Engineer: The target is a putative TetR family transcriptional regulator from Actinomycetes.

Target sequence: MGTRDADTGRQSIMLAVWQLIAHHGIEAVTFRRVAERAHVSVGRIQHHYGTRDALVRAACAAMIEGAHAQYQELPDDPSARLKHILLHALPDSPRARFGASVWHAYLAKSVDDAEISRLLAETKRGTEDECVRLIKLSTRPPGDIDARIAARRLLALADGLTVRVLIGDLSGREAHELLESELAALGR

Starting minibinder: MKKLFGFGDMFIFGIMKMLEKMIKNDKSEESKKFVKNMLEMLIEIFKDNGGDEELIKELEKMFKEVDE

Predicted complex (target, then binder):
């Protein structure tokens, strides 16, 4: 027993929350529904999280932490990492669509939840800073101000394309090609 | 260092990687129950989102391997 058992219970609870959000919306999250899906007691969830709102916020933080951990395992190749940040956000696979759907549910919730707004804003700032770092490590880097502008433009484009794919306006392929084209133009 | 991302398939990849490791390294009944529950959740999610046939096959294979 040990750290693994605690992580196991937490991961099951977090996945149950994300599944409820992706299938039924954030308002569907209740201790009872989460307990049923995660095969844990309501009491265990209440003990660890206290309130429904705290559980919803913890699941947002866990989503961000999980993506960050996976990113850290990528090979240390600036071009590949930049591509990964921008292209893996696009909902052009069931996994990416699931993640994007959950993220956008939290984005909507952030309108009236300051803690969620803070978490999402910090994530976007950190992502932009990393993109700047990666652009500056490229073979032919632009100057400092141009690197920030490029990172901001690319992230804004990726965010906008993700929305259009989620609502069925653009295909994942169309979005991918547009973003790849902008990445190629940066390298020139 | 601040957290970088909260979207896309990156956090799902992390969960799948953890489950593979648990299948290989922890044969307890508690671990098997957890892994099966997680795999069922993932399978349900991906069947509902247009079905990635290859991914669903991989998840079903992992489910089968839990008891091996």
């Amino acid at each position: 027993m040990g750290t693994r058992d605690a992580d196991t219970g937490r991961q099951s609870i977090m996945l149950a929350v994300w599944q409820l959000i992706a299938h039924h919306g954030i308002e569907a999250v209740t201790f009872r529904r989460v307990a049923e899906r995660a095969h844990v007691s309501v009491g265990r969830i209440q003990h660890h999280y206290g309130t429904r709102d705290a559980l919803v916020r913890a699941a947002c933080a866990a989503m961000i932490e999980g993506a960050h951990a996976q990113y850290q395992e990528l090979p240390d190749d600036p071009s590949a990492r930049l591509k990964h940040i921008l292209l893996h956000a696009l909902p052009d696979s069931p996994r990416a669509r699931f993640g994007a759907s959950v993220w956008h549910a939290y984005l909507a919730k952030s309108v009236d939840d300051a803690e969620i707004s803070r978490l999402l804003a910090e994530t976007k700032r950190g992502t932009e800073d990393e993109c700047v770092r990666l652009i500056k490590l490229s073979t032919r880097p632009p100057g400092d101000i141009d690197a920030r502008i490029a990172a901001r433009r690319l992230l804004a484009l990726a965010d906008g394309l993700t929305v259009r794919v989620l609502i069925g306006d653009l295909s994942g392929r169309e979005a991918h090609e547009l973003l790849e084209s902008e990445l190629a133009a940066l390298g020139r | 260092m601040k957290k970088l991302f909260g979207f896309g398939d990156m956090f799902i990849f992390g969960i799948m990687k953890m489950l593979e490791k648990m299948i290989k390294n922890d044969k307890s009944e508690e671990s098997k129950k957890f892994v099966k529950n997680m795999l069922e959740m993932l399978i349900e999610i991906f069947k509902d989102n247009g079905g990635d046939e290859e991914l669903i096959k991989e998840l079903e294979k992992m489910f089968k391997e839990v008891d091996e």

Analyst: Every structure and outcome here is a computed prediction, with no binding measured.

Engineer: Would the binder edits F5->E and G6->S tighten or loosen the grip on the target?

Analyst: Loosen it, the prediction says. Both loop residues originally graze the target, F5 near M63 and I64 and G6 near A67. The mutant has no reliable placement. A charge beside that greasy patch may be costly, but the edits are not separated.

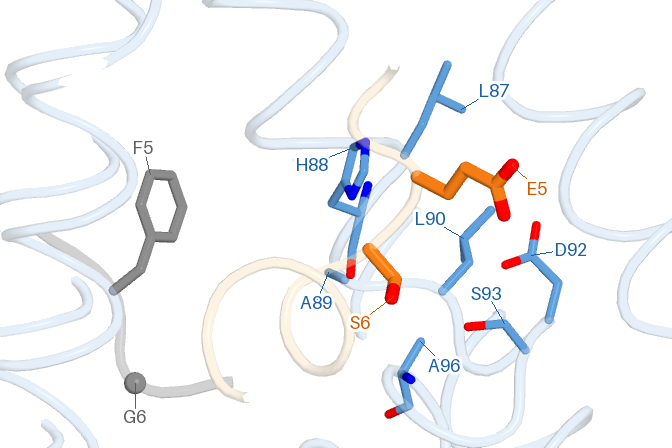
F5->E and G6->S overlaid on the earlier pose near target H88, A89 and L90, with old side chains gray, new ones orange and target residues blue. Dashes in these pictures mark polar contacts in a single prediction; some don't hold up in repeat predictions, and the text doesn't count them.

Engineer: Is the mutant with F13->D and L42->S better, worse or the same as the best design so far?

Analyst: Worse, as modelled. Binder F13 skims target Q70 and R95, and binder L42 rests on target L15. With both made small and polar, the pose is uncertain, perhaps for lack of hydrophobic surface.

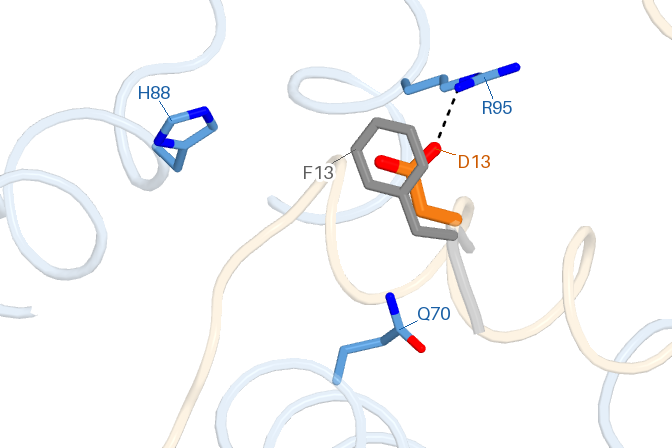
F13->D with target Q70, H88 and R95.

Engineer: Does binding rise after F5->Y, L42->W and F46->Y?

Analyst: No, it is predicted to fall. Binder L42 normally meets target L15, and binder F46 meets target P94 and R95, while the binder's F5 makes only light contact. Added bulk or hydroxyls may fit poorly, though there is no dependable pose to show it.

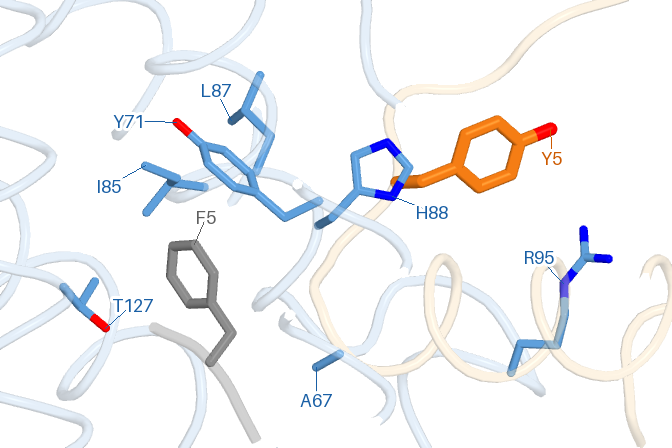
F5->Y overlaid on the earlier pose, with target A67, Y71 and T127.

Engineer: What happens to binding when the binder carries I15->L and D52->Y?

Analyst: It is expected to deteriorate. Binder I15 lies against target W18, and the binder's loop residue D52 against target P94. The mutant cannot be placed with confidence, so either the altered branching or the new ring could be responsible.

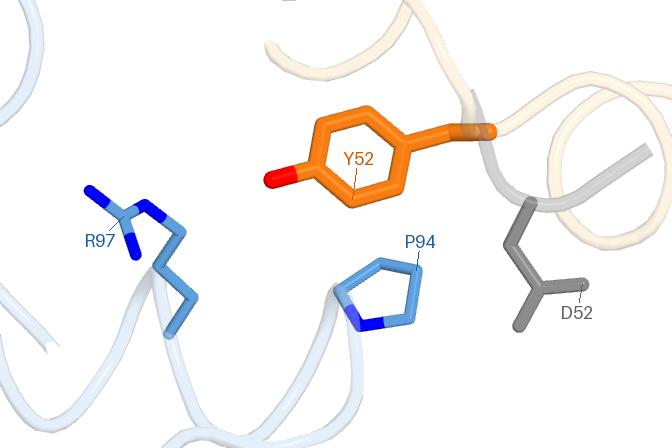
D52->Y with target P94 and R97.

Engineer: Would G6->R with F46->W tighten or loosen the grip?

Analyst: Loosen it, by prediction. Arginine replaces a flexible glycine near target A67, and tryptophan enlarges the ring beside target P94 and R95. Crowding is plausible, but no clear pose emerges.

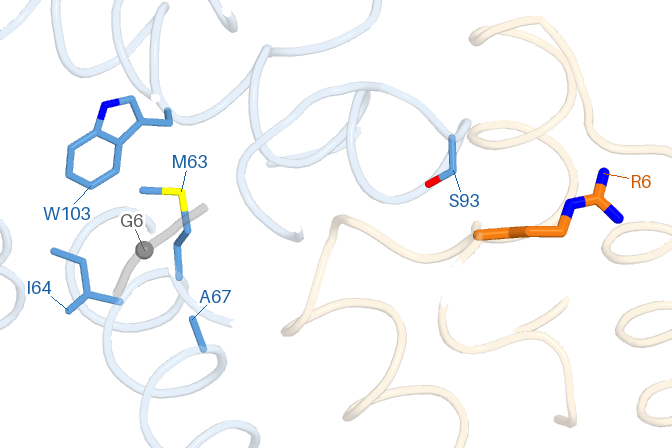
G6->R overlaid on the earlier pose, with target M63, I64, A67 and W103.

Engineer: Is I45->V alone better, worse or the same?

Analyst: Worse, as computed. I45, in the binder's second helix, touches target Q19 and F98. Valine is only one carbon smaller, yet the placement becomes unreliable, which suggests that isoleucine's reach matters.

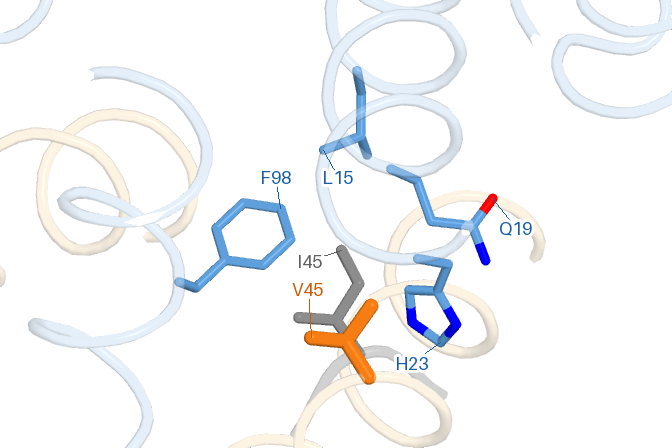
I45->V with target L15, Q19, H23 and F98.

Engineer: Tell me whether binding rises after F46->K.

Analyst: No, predicted binding falls. The ring that covers target P94 and R95 gives way to a flexible, positive chain, and no trustworthy pose remains. Lost packing and repulsion from that arginine are both reasonable explanations.

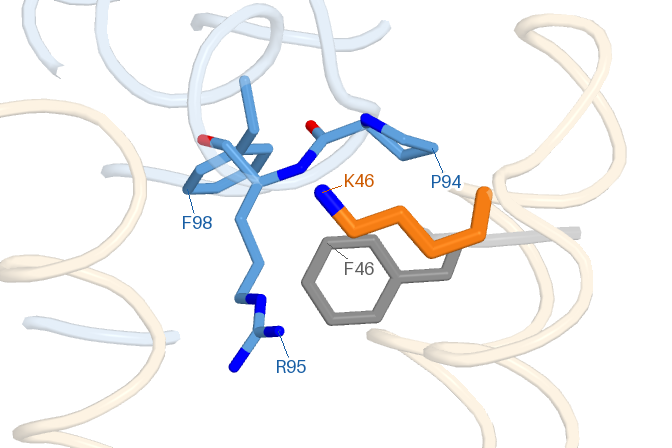
F46->K with target P94, R95 and F98.

Engineer: What happens with K3->R, I15->A and M41->S?

Analyst: Binding probably deteriorates in the model. Binder K3 contacts target I64 and H68, binder I15 target W18, and binder M41 target L15, A16 and R37. The mutant's pose is unresolved, possibly because two hydrophobic side chains are cut short. The starting design remains the best design so far.

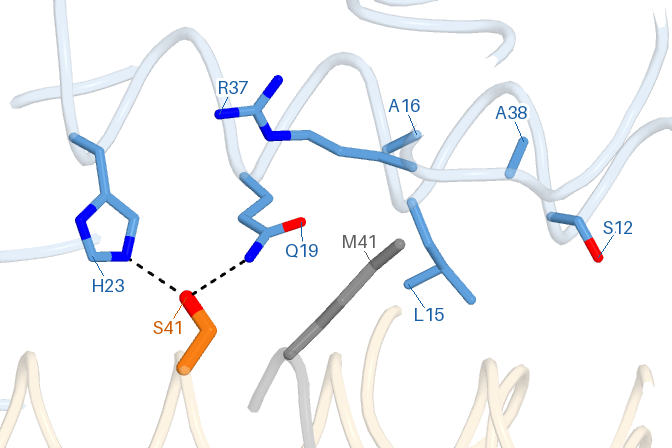
M41->S with target L15, A16 and R37.

Engineer: Would M22->F tighten or loosen the grip?

Analyst: Tighten it greatly, the prediction says. M22, in the binder's first helix, only brushes target T8, whereas phenylalanine settles against both target R4 and T8. A broad, rigid ring seems to cover this part of the target helix better than a flexible chain. The edit carries forward.

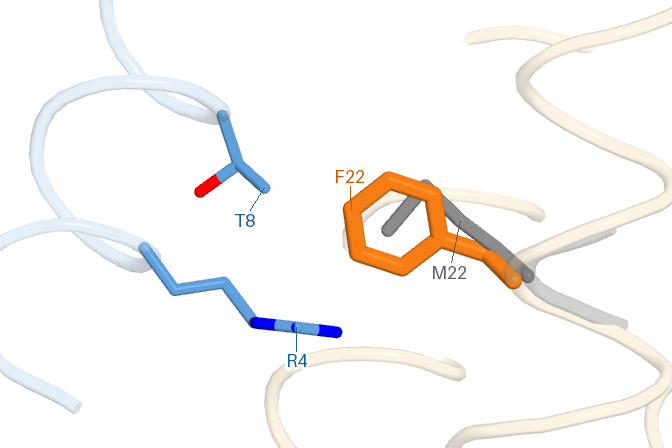
M22->F with target R4 and T8.

Engineer: Is adding M1->F, G6->K and E44->F better, worse or the same as the best design so far?

Analyst: Far worse, as modelled. Binder position 1 lets go of target H68 and Q72, and position 6 loses a backbone hydrogen bond with target A89. Binder F44 touches target Q19 but cannot keep glutamate's hydrogen bond. Binder K3, L4 and F5 also lose contacts, suggesting that the opening loop is dislodged.

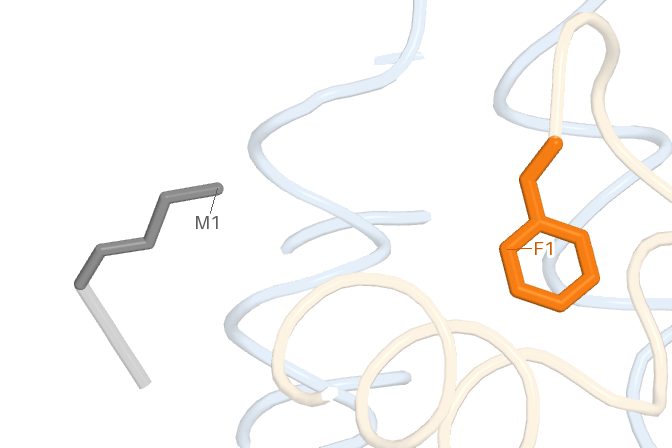
M1->F, with the old binder overlaid on the new pose and no target residue close enough to draw.

Engineer: Does binding rise after L4->I and F11->L?

Analyst: Yes, it is predicted to rise. Binder I4 keeps leucine's contacts with target Y71, T127 and E130, and adds packing and a backbone hydrogen bond to target H68. Binder L11 holds target W18 and M63 but gives up F98 and G99. A better seated loop may explain the gain, though neither edit is isolated. Both are kept.

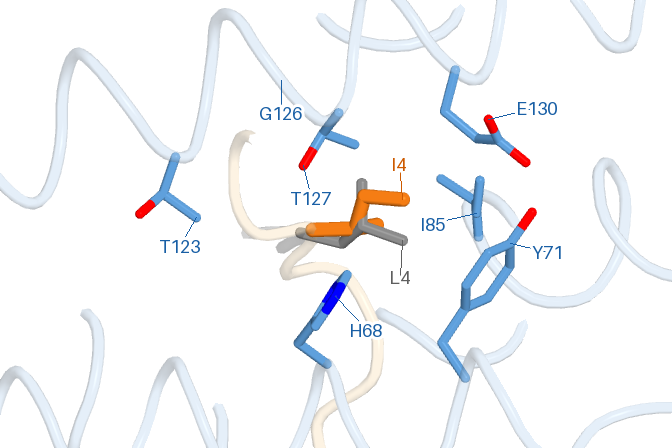
L4->I with target H68, Y71, T127 and E130.

Engineer: What happens when the binder carries D9->L?

Analyst: Binding is expected to deteriorate. Binder D9 hydrogen bonds to target H88 and lies against R95 and A96. Leucine still touches target H88 and R95 but loses the bond, and a new salt bridge from binder K2 to target D129 does not compensate. An acid probably suits these histidine and arginine neighbours better.

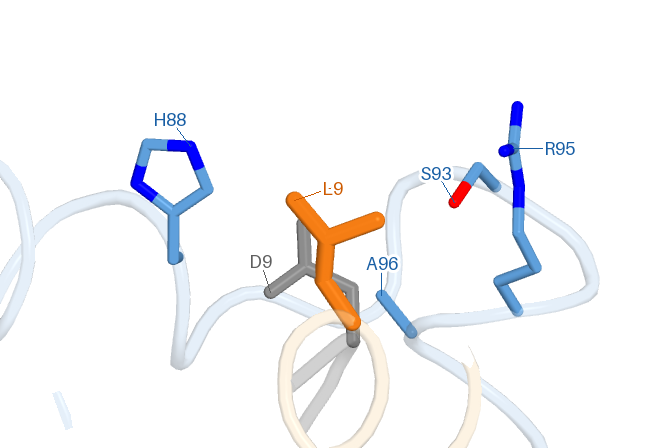
D9->L with target H88, R95 and A96.

Engineer: Would G14->Y, S31->I and N37->E tighten or loosen the grip?

Analyst: Loosen it greatly, by prediction. Locally they add contact: binder Y14 reaches target W18 and G66, I31 grazes target T8, and E37 hydrogen bonds to target H39. But binder D9 loses its bond to target H88, and binder F34 leaves target T8 and Q11. The added bulk may shift the helices off their existing contacts.

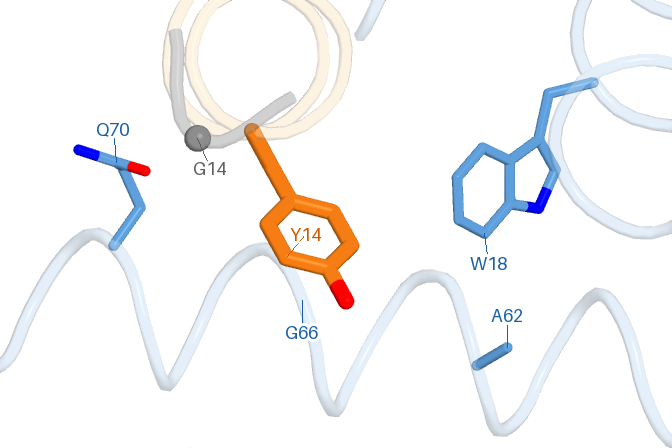
G14->Y with target W18, G66 and Q70.

Engineer: Is the mutant with M10->L and I15->M better, worse or the same?

Analyst: Worse, as computed. Binder position 10 extends from target Q70 to Y71 and H84, and position 15 stays on target W18. Contacts form around target R4 and D5, while binder K17 loses its salt bridge to target E73 and binder F34 and I45 lose some packing. This mixed exchange does not clearly explain the result.

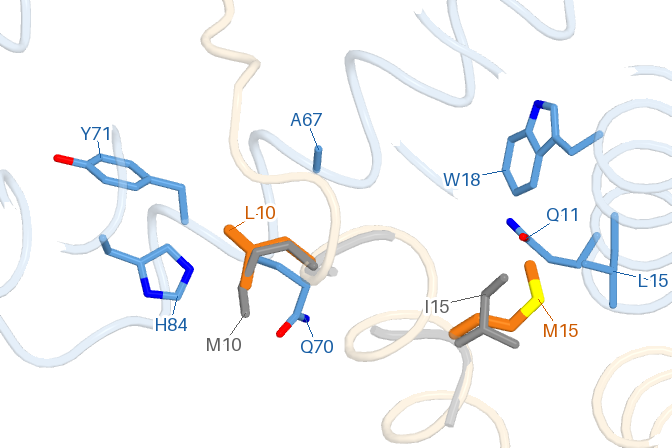
M10->L and I15->M with target W18, Q70, Y71 and H84.

Engineer: Tell me whether binding rises after F5->A and N37->E.

Analyst: No, predicted binding falls sharply. In the best design so far, the binder's F5 ring nestles among target M63, A67, W103 and T123. Alanine keeps only the backbone hydrogen bond to target T127, and binder F7 moves onto part of the vacated patch. Binder position 37 still touches target H39. Losing the ring is the likelier cause, but the glutamate may contribute.

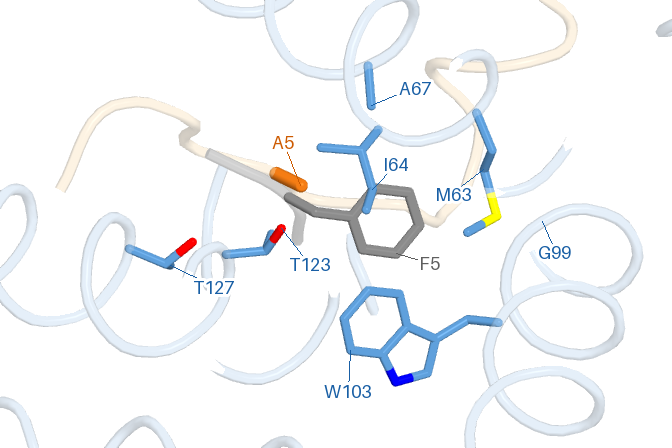
F5->A with target M63, A67, W103, T123 and T127.

Engineer: What happens with F7->G, M10->L and N49->S?

Analyst: Binding is expected to improve. Binder position 7 gives up its hold on target Y71, L74, H84 and I85, while position 10 spreads from target Q70 to A67, Y71 and H84. Binder D9 switches its hydrogen bond from target H88 to H84, and position 49 has no lasting contact either way. Since M10->L also appears in a losing mutant, context seems to matter: removing the ring may give leucine room. All three edits carry forward.

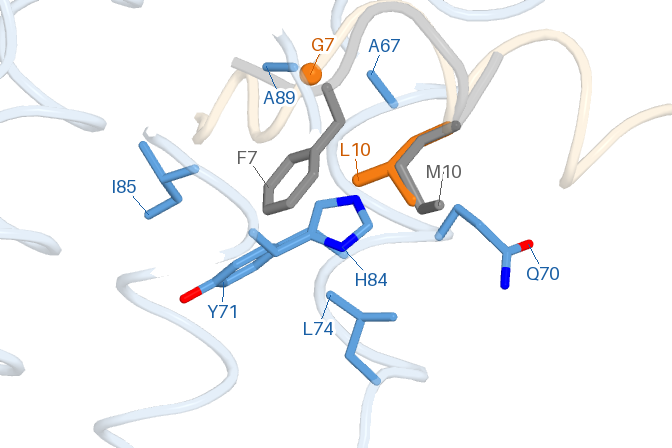
M10->L and F7->G with target A67, Q70, Y71 and H84.

Engineer: Would L10->M, F34->Q and L42->I tighten or loosen the grip?

Analyst: Loosen it greatly, the prediction says. Binder position 10 loses target Y71. Position 34 trades ring packing against target T8 and Q11 for hydrogen bonds to target S12 and the backbone of A38 and H39, while position 42 stays on target L15. The new polar bonds apparently do not repay the lost packing, though no single edit can be blamed.

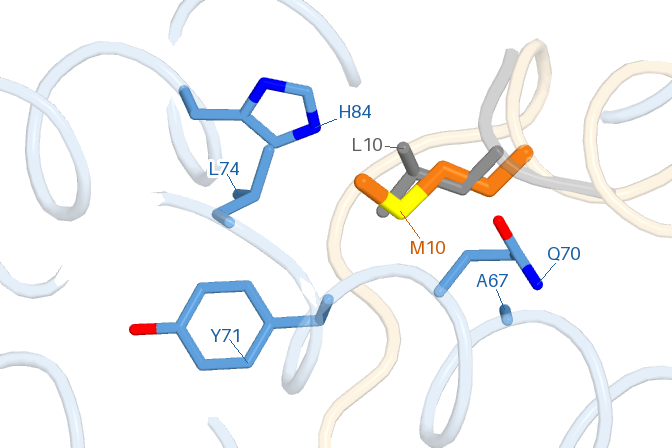
L10->M with target A67, Q70, Y71 and H84.

Engineer: Is the mutant with G6->A, F13->L and M18->V better, worse or the same?

Analyst: About the same, as modelled. Binder A6 sits more firmly against target Y71 and I85 than glycine does, L13 keeps target Q70, and the shorter V18 nearly loses target Q11. Small gains and losses may cancel, and the edits are not kept.

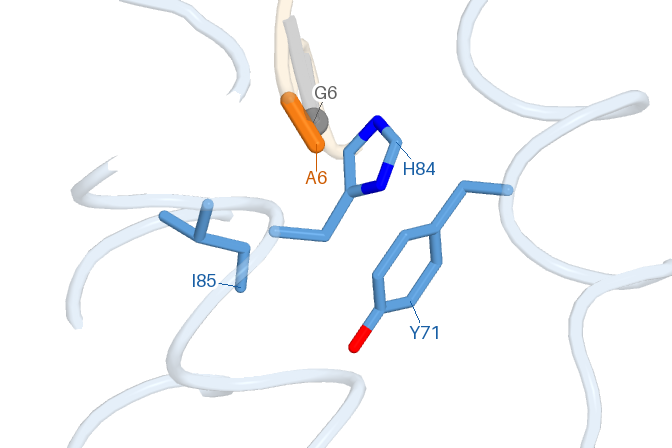
G6->A with target Y71, H84 and I85.

Engineer: Which design is best overall?

Analyst: The one carrying L4->I, F7->G, M10->L, F11->L, M22->F and N49->S. It is predicted to bind far better than the start, with a confidently modelled interface.

Its sequence: MKKIFGGGDLLIFGIMKMLEKFIKNDKSEESKKFVKNMLEMLIEIFKDSGGDEELIKELEKMFKEVDE

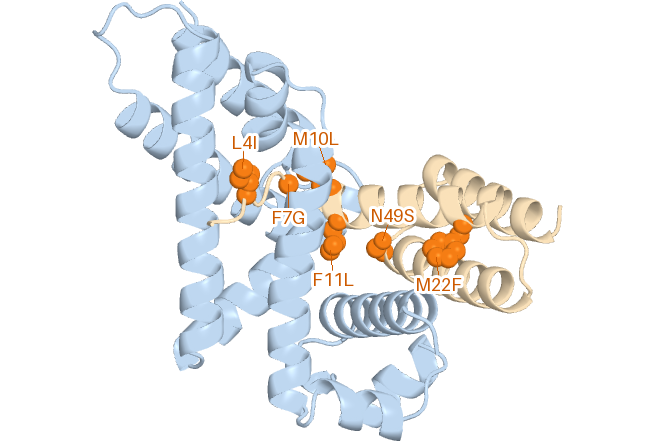
The whole final complex, with the target pale blue, the binder pale orange and side chains that differ from the start as orange spheres.

Engineer: What does this target want from a binder?

Analyst: The predictions favor closely fitted hydrophobic side chains along the binder's opening loop and first two helices. In the loop, that means a branched I4 against target H68 and Y71, and an aromatic F5 against target M63, A67 and W103, each with a backbone hydrogen bond. In the first helix, they favor L10 by target Y71, paired with glycine at position 7, and aliphatic L11 and I15 on target W18. A ring at binder position 22, by target T8, is the clearest single gain.

In the second helix, they favor F34 on target T8 and Q11, nonpolar M38, M41 and L42 around target L15, isoleucine's full reach at 45 toward target F98, and F46 on target P94 and R95. Two binder acids supply hydrogen bonds, D9 to a target histidine and E44 to target Q19.

Single edits argue against leucine at binder position 9, valine at 45 and lysine at 46. Grouped edits warn, less certainly, against removing the rings at 5 and 34 or putting large side chains at 6 and 14. New contacts do not ensure better predicted binding when established ones are lost along the way.